The target is a GCN5-related N-acetyltransferase from Haliscomenobacter: MIRIERVFPKDILTLQKVVKETYLPYFRYLWHDEGKAYLAAMNDLFVLNQHLQNPFNQYYFACNEQGEILGYLKIILFAPVPEEDLPLALCIDKLYLYEAARGKGIGKALMNFAETKAREEDPQINCLWLRVMDSNPYNLDFYAKHGFNVLHKRWLDLPQMKEEYRGILTMVKKI

The starting binder is a nanobody, numbered sequentially along its chain: QVQLQESGGGLVQPGGSLRLSCAASGTTISDHLMGWYRQAPGKERELVASIELFGGKLYAESVEGRFTISRDNVKNTLYLQMNSLKPEDTAMYYCRDYWHGSWGQGTQVTVSS

Structure prediction before any mutation:
């Protein structure tokens, strides 16, 4: 049984730890500096605190029955699809799992939770969207199997990222 | 070396509009995590809007539907379009490039009747 629990400002240190632990071991290879600048930008406590206090920016832990955190989900409500005139969308901004939690339906559970959250929040929210690296065929296949379609591709202008990994896809699921 | 220069603040009547600019030098900001913050006298600095890395735009509840964050990659400039301004929007507005941890010097927005 998986429990999906809202993360609140009181949990900020736990969140910071989970973000780092679910990212660095698996994705440091994308970056020239092994992810140092990425985490400094994204996992800074001032930034996390501001984001946790915004009701449209929501973090959730996926937990097992023993209370162990298996991964997390970050969503942004009313986040327009980039380069489209679709203002009533939900962005799945981050979905990360610990290695031991992969392949056990937890990613699907978090995806279903995000869709349910969109419908509960506003019936006019008509799509979910996310971005994924084009160099990650496993994640592309995962999202495609869950009803997401590639909308467009672009190259990131991030010199800190190794050049071969700068391709990013925007995927959309209509709901 | 990274510098952020805010501009476009000023005095405006309620219901008016302003467009803030944040010109960056010393780095390109094309895909950086960037944000606008504001601080009213006696209050803590608060997030107004951000462009998330790999993600969408995030707006404070108080400005959603009235403010729009955008970026011009050619001009290397971040914008905040502020419509339907209210007296409670009065604050010093700051730009931040999260990637470098850099702040601009701020630009004052004053909304008064």

Every structure and every effect on binding described here is computed rather than measured.

## Variant 1

Glu52Asp/Tyr98Leu shortens a CDR2 acid lying near the target's like-charged Asp93 and replaces a CDR3 ring resting on target Ala41 and Val47. The predicted effect is strongly negative. No reliable pose emerges, so neither mutation can be singled out.

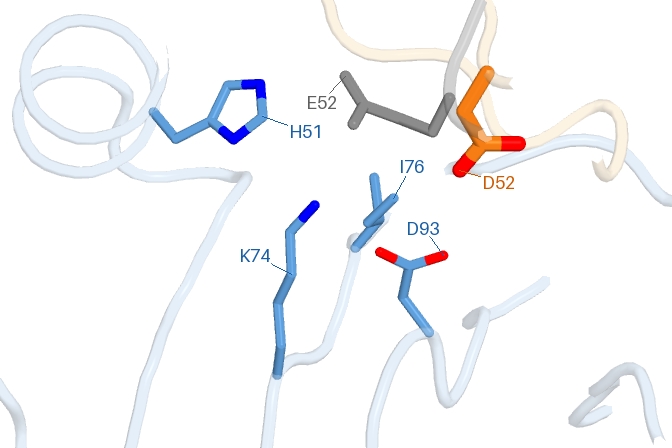
Glu52Asp near target His51, Lys74, Ile76 and Asp93, with the old side chain gray, the new one orange and target residues blue. The close-ups each come from a single predicted structure, whose polar contacts are dashed; the description keeps to bonds found in a majority of the models.

## Variant 2

Gly55Thr/Tyr98Arg enlarges a CDR2 glycine that grazes target Trp129 and Arg131, and swaps the ring at 98 for a positive charge. This variant is far inferior to the starting design by the score. Its placement is uncertain; branched threonine may not suit a backbone shaped around glycine.

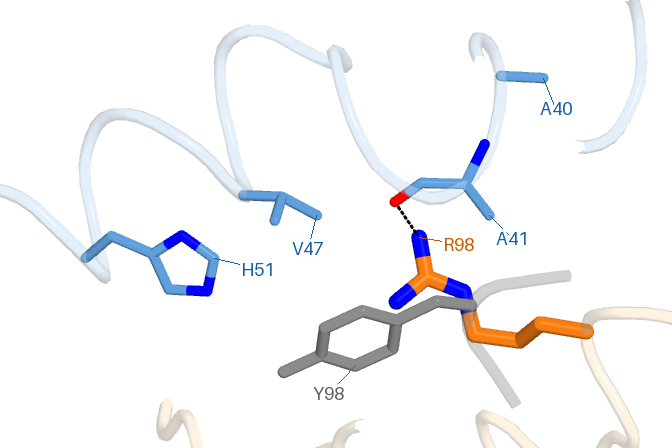
Tyr98Arg beside target Ala40, Ala41, Val47 and His51.

## Variant 3

Leu53Gly/Tyr98Arg pairs the same arginine with removal of the CDR2 side chain lying against target Tyr38. The pair is predicted to destabilize the complex severely, leaving no dependable pose. Lost hydrophobic contact could contribute, as could a charge beside nonpolar target Val47.

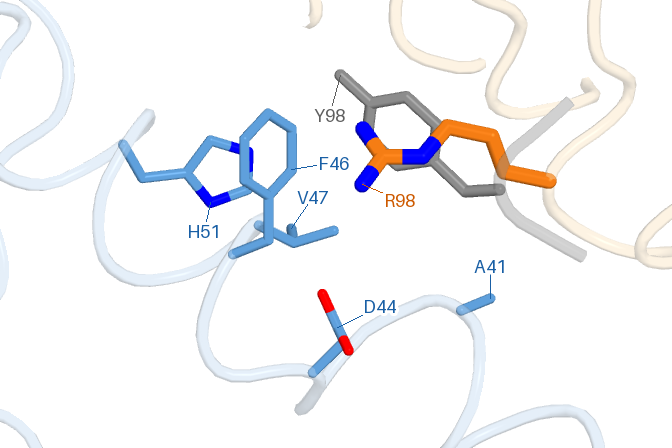
Tyr98Arg near target Ala41, Asp44, Phe46, Val47 and His51.

## Variant 4

Thr28Arg/Gly56Pro changes two lightly engaged residues: Thr28 in CDR1 brushes target Asp157, and Gly56 in CDR2 skims target Ile76 and Trp129. The variant is far superior by the score and becomes the current lead.

Arg28 forms a salt bridge with Asp157, while Pro56 nestles against target Ile76, Cys91 and Trp129. Binder Leu53 also reaches target Met42. Proline plausibly fills a hydrophobic patch while stiffening the loop, although the mutations share the credit.

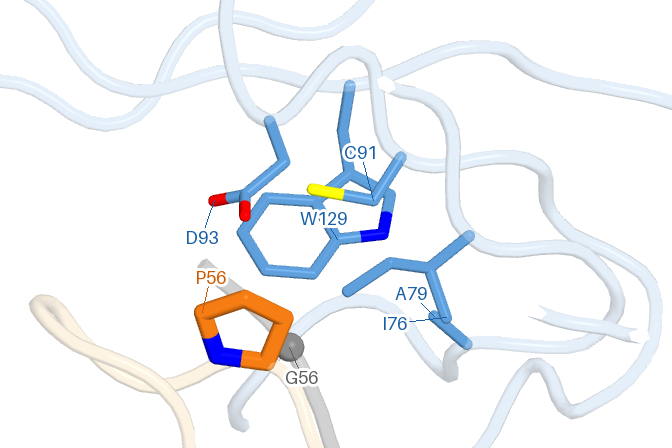
Gly56Pro among target Ile76, Ala79, Cys91, Asp93 and Trp129.

## Variant 5

Leu33Arg/Leu53Phe replaces a CDR1 leucine that only grazes target Ala41 and Met42, and the CDR2 leucine contacting target Tyr38 and Met42. By the score, it is far inferior to the current lead. With no trustworthy pose, the contacts offer no explanation.

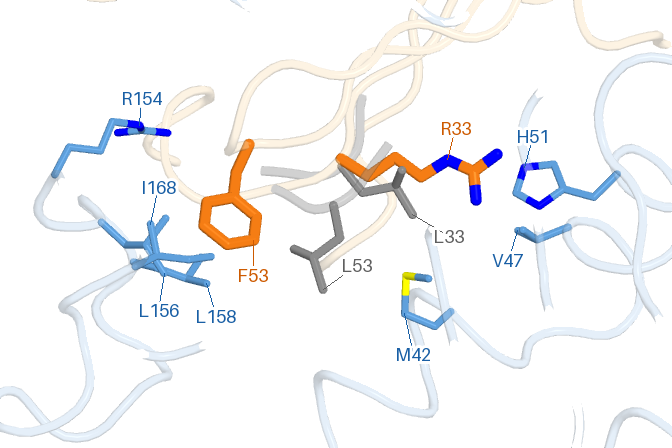
Leu33Arg/Leu53Phe laid onto the earlier pose, near target Met42, Val47, His51 and Leu158.

## Variant 6

Glu52Leu/Pro56Arg removes an acid that now hydrogen-bonds to target His51, along with the proline on target Ile76, Cys91 and Trp129. The predicted effect is sharply negative, and the binder's position is unresolved. Both changes may be chemical mismatches: leucine cannot make the hydrogen bond, and arginine brings charge to a hydrophobic patch.

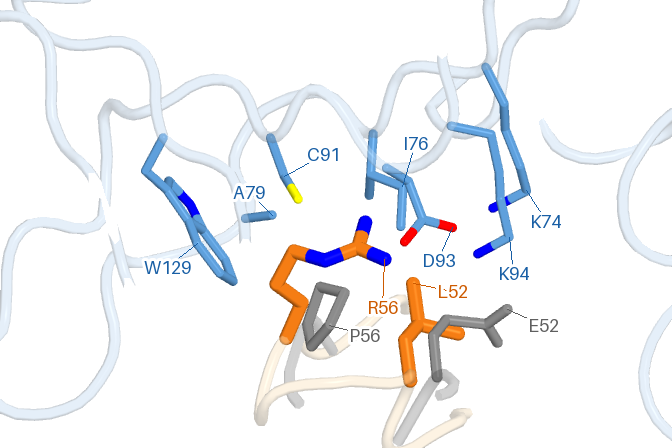
Glu52Leu/Pro56Arg laid onto the earlier pose, near target Lys74, Ile76, Cys91, Asp93 and Trp129.

## Variant 7

Ser50Arg/Gly55Arg puts two long cations into CDR2, where Ser50 has no consistent target contact and Gly55 lightly meets target Trp129 and Arg131. Together they are predicted to destabilize the complex greatly. No convincing pose forms, perhaps because sparse contact does not imply spare room.

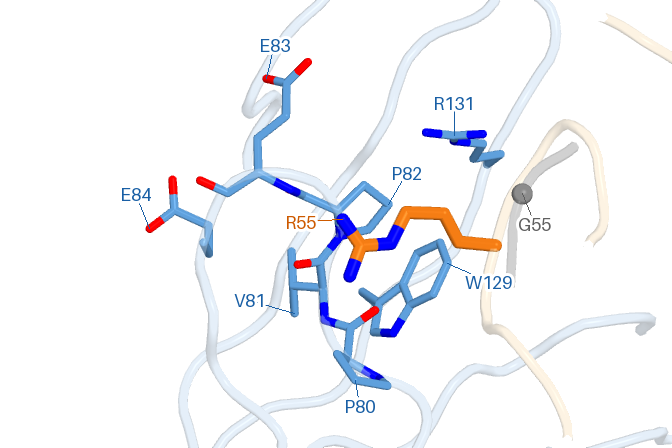
Gly55Arg laid onto the earlier pose, near target Pro82, Glu83, Trp129 and Arg131.

## Variant 8

Phe54Leu/Gly55Ser alters the same glycine and its neighbor, whose ring lies against target Leu156, Met161 and Ile168 and whose backbone hydrogen-bonds to target Arg131. The result is far inferior by the score.

Leu54 keeps only Ile168, while Ser55 hydrogen-bonds to target Asp93 and Lys94. Elsewhere, binder Leu53 and Pro56 gain contacts, but Tyr37, Leu53 and Glu61 lose others. The new hydrogen bonds apparently cannot offset reduced hydrophobic burial or a disturbed loop.

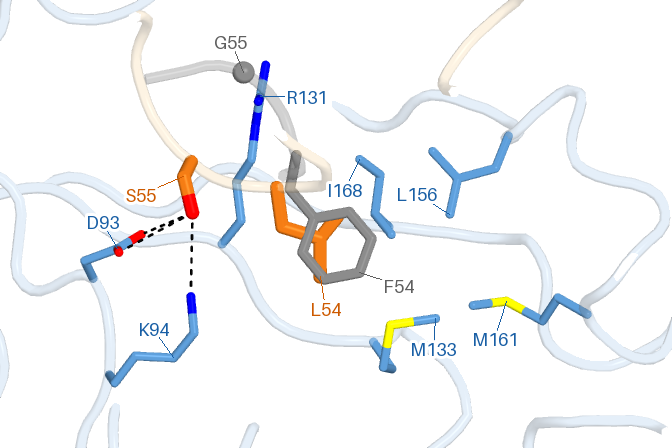
Phe54Leu/Gly55Ser near target Asp93, Lys94, Arg131, Leu156, Met161 and Ile168.

## Variant 9

Arg28Asn/Ser30Gln changes two CDR1 partners of target Asp157, a salt bridge and a hydrogen bond respectively. The predicted effect is neutral, so the current lead stays.

Asn28 hydrogen-bonds to Asp157 and Gln30 rests against it. The salt bridge seems dispensable, which hints that Pro56 matters more in variant 4.

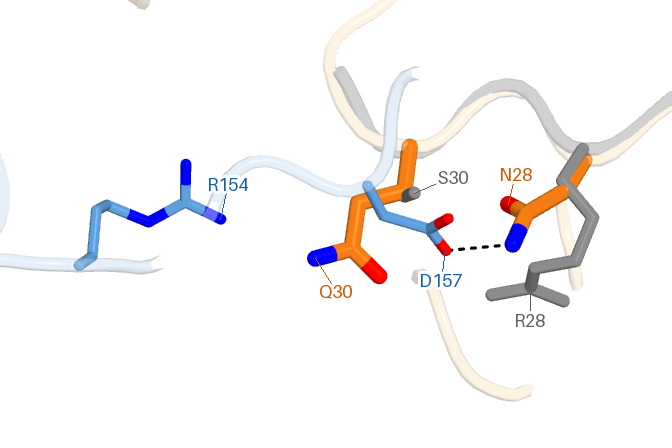
Arg28Asn/Ser30Gln near target Arg154 and Asp157.

## Variant 10

Glu52Pro/Phe54Trp gives up the hydrogen bond to target His51 and enlarges the ring on target Leu156, Met161 and Ile168. Substantial destabilization is predicted, with no credible pose. Proline may distort CDR2, or tryptophan may overfill the site.

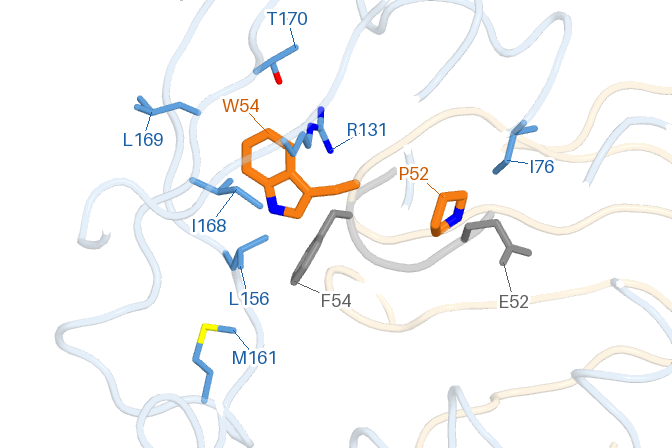
Glu52Pro/Phe54Trp laid onto the earlier pose, near target Ile76, Arg131, Leu156, Met161 and Ile168.

## Variant 11

Asp31His/Tyr98Phe takes the hydroxyl off the ring touching target Val47 and replaces a well-connected CDR1 acid. Asp31 forms a salt bridge with target Arg154, contacts target Leu156 and hydrogen-bonds to the target's Asp157 backbone. The predicted effect is heavily negative, and docking is uncertain. Losing the charge is a plausible cause, though the change at 98 cannot be excluded.

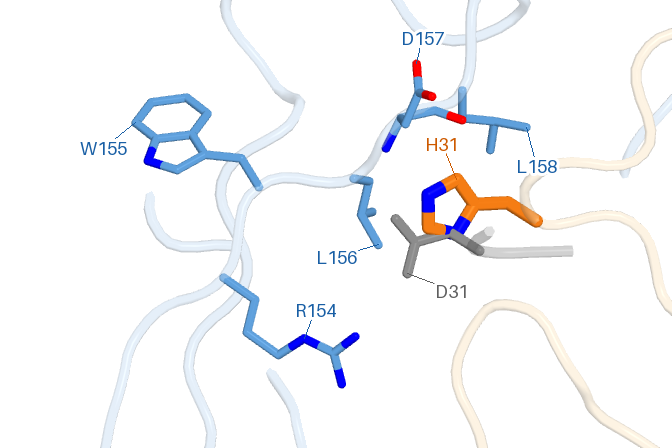
Asp31His beside target Arg154, Trp155, Leu156, Asp157 and Leu158.

## Variant 12

Asp31Phe/Glu52Asp replaces the partner of target Arg154 with a ring and shortens the partner of target His51. The score marks it as far inferior, and no pose is well supported. Phenylalanine cannot form a salt bridge, and aspartate may fall short of His51.

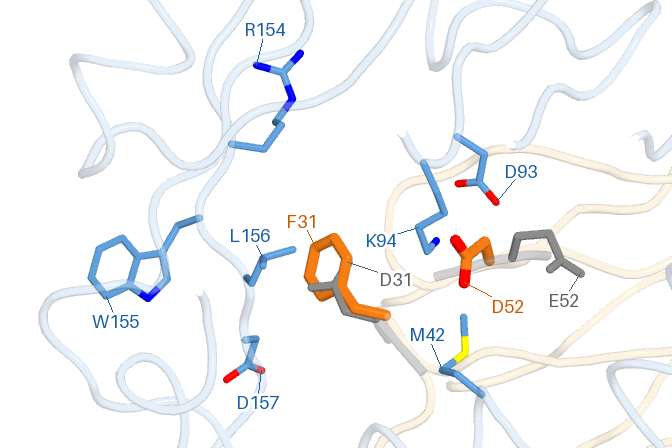
Asp31Phe/Glu52Asp near target Met42, Asp93, Lys94, Arg154 and Asp157.

## Variant 13

Asp31Met/Leu33Phe again changes the acid facing target Arg154, together with the leucine skimming target Ala41 and Met42. The predicted effect is negative.

Phe33 contacts target Met42 and Val47, but Met31 retains only target Leu156. Binder Ser30 loses its hydrogen bond to target Asp157, and Phe54 loses target Met161. Extra packing seems a poor trade for the polar network around Asp31.

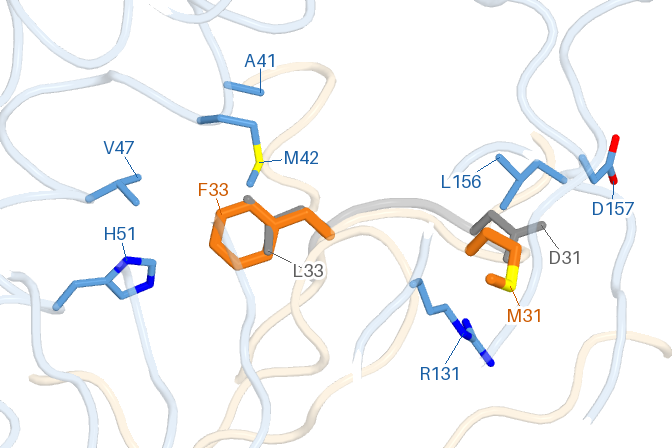
Asp31Met/Leu33Phe near target Ala41, Met42, Val47, Leu156 and Asp157.

## Variant 14

Leu33Arg/Lys57Thr changes that same leucine and a CDR2 lysine that just reaches target Ile76 and Ala79. The pair is predicted to stabilize the complex, and this variant becomes the current lead.

Arg33 hydrogen-bonds to the target's Ala41 backbone and His51 and lies along target Met42, while Thr57 remains peripheral. Binder Phe54 trades packing on target Met161 for Arg131, and framework Tyr37 and Leu47 stop packing against target Gln50. Arginine's reach and polar tip may help, but it also appears in variant 5, so context evidently matters.

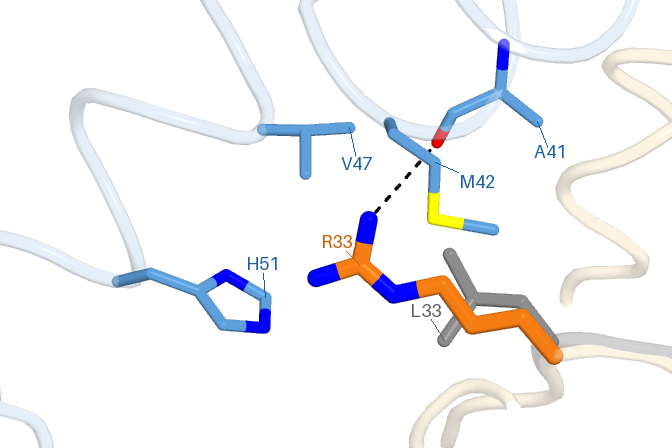
Leu33Arg among target Ala41, Met42, Val47 and His51.

## Variant 15

Leu53Phe/Tyr98Asn enlarges the side chain on target Tyr38 and Met42 and shrinks the one on target Ala41 and Val47. Superior by the score, it takes over as the current lead.

Phe53 contacts Tyr38 and Ala41, and Asn98 keeps Val47. Binder Arg33 shifts from target Met42 and His51 toward Val47, and Glu52 loses a salt bridge to target Lys74. Binder Asp31 gains target Leu158, and Leu47 regains target Gln50.

Both mutations of variant 5 are now present, accompanied by Thr57 and Asn98. Perhaps the smaller residue at 98 makes room for Arg33 and Phe53 together, though no variant isolates this.

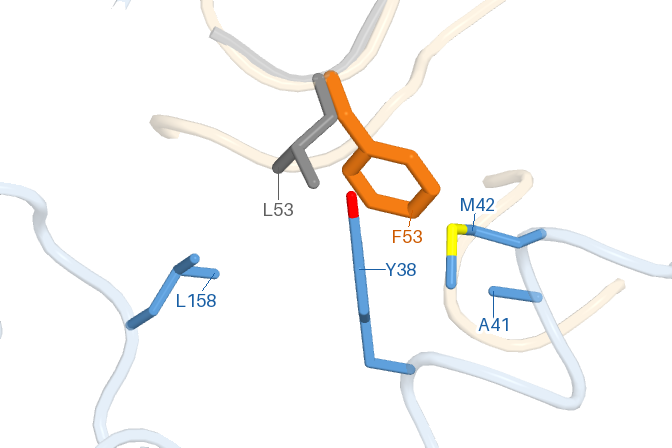
Leu53Phe near target Tyr38, Ala41, Met42 and Leu158.

## Variant 16

Asp31Phe/Trp99Lys removes the salt bridge to target Arg154 and the CDR3 ring contacting target Trp31, Tyr38 and Gln160. The predicted effect is strongly negative, with no settled pose. Lysine probably substitutes poorly among aromatic rings, but losing Asp31 could suffice.

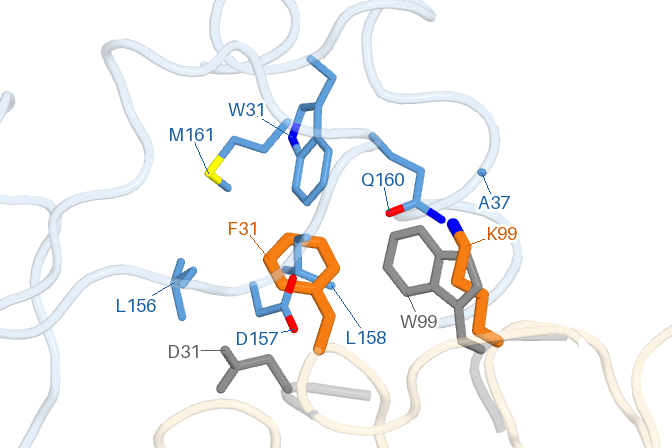
Asp31Phe/Trp99Lys laid onto the earlier pose, near target Trp31, Leu156, Asp157 and Gln160.

## What the predictions favor

The best design is variant 15, carrying Thr28Arg/Leu33Arg/Leu53Phe/Gly56Pro/Lys57Thr/Tyr98Asn. It is far superior to the start by the score, and its interface is confidently predicted.

Its sequence is: QVQLQESGGGLVQPGGSLRLSCAASGTRISDHRMGWYRQAPGKERELVASIEFFGPTLYAESVEGRFTISRDNVKNTLYLQMNSLKPEDTAMYYCRDNWHGSWGQGTQVTVSS

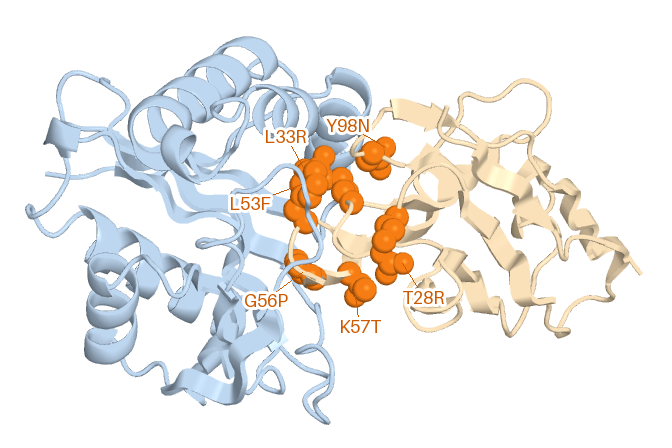
The final complex, with the target pale blue, the binder pale orange and side chains differing from the start as orange spheres.

The predictions favor aromatic binder residues on the target's hydrophobic surfaces: Phe53 and Trp99 around Tyr38, and Phe54 against Leu156 and Ile168. Compact Pro56 suits the target's Ile76, Cys91 and Trp129 patch. The binder's Tyr37, Trp103 and Leu58, never varied, add packing on target Phe46 and Phe56.

The favored polar anchors are binder Asp31 for target Arg154 and the Asp157 backbone, and binder Glu52 for target His51, despite the nearby target Asp93. Binder positions 28 and 30 tolerate other polar side chains. Arg33 and Phe53 are favored together alongside Thr57 and small, polar Asn98, so they are best treated as a set.

The changes to avoid are replacing binder Asp31, Glu52, Phe54 or Gly55, and putting positive charge at 56, 98 or 99. Every such variant is predicted to bind less well, although each carries a second mutation that may share the blame.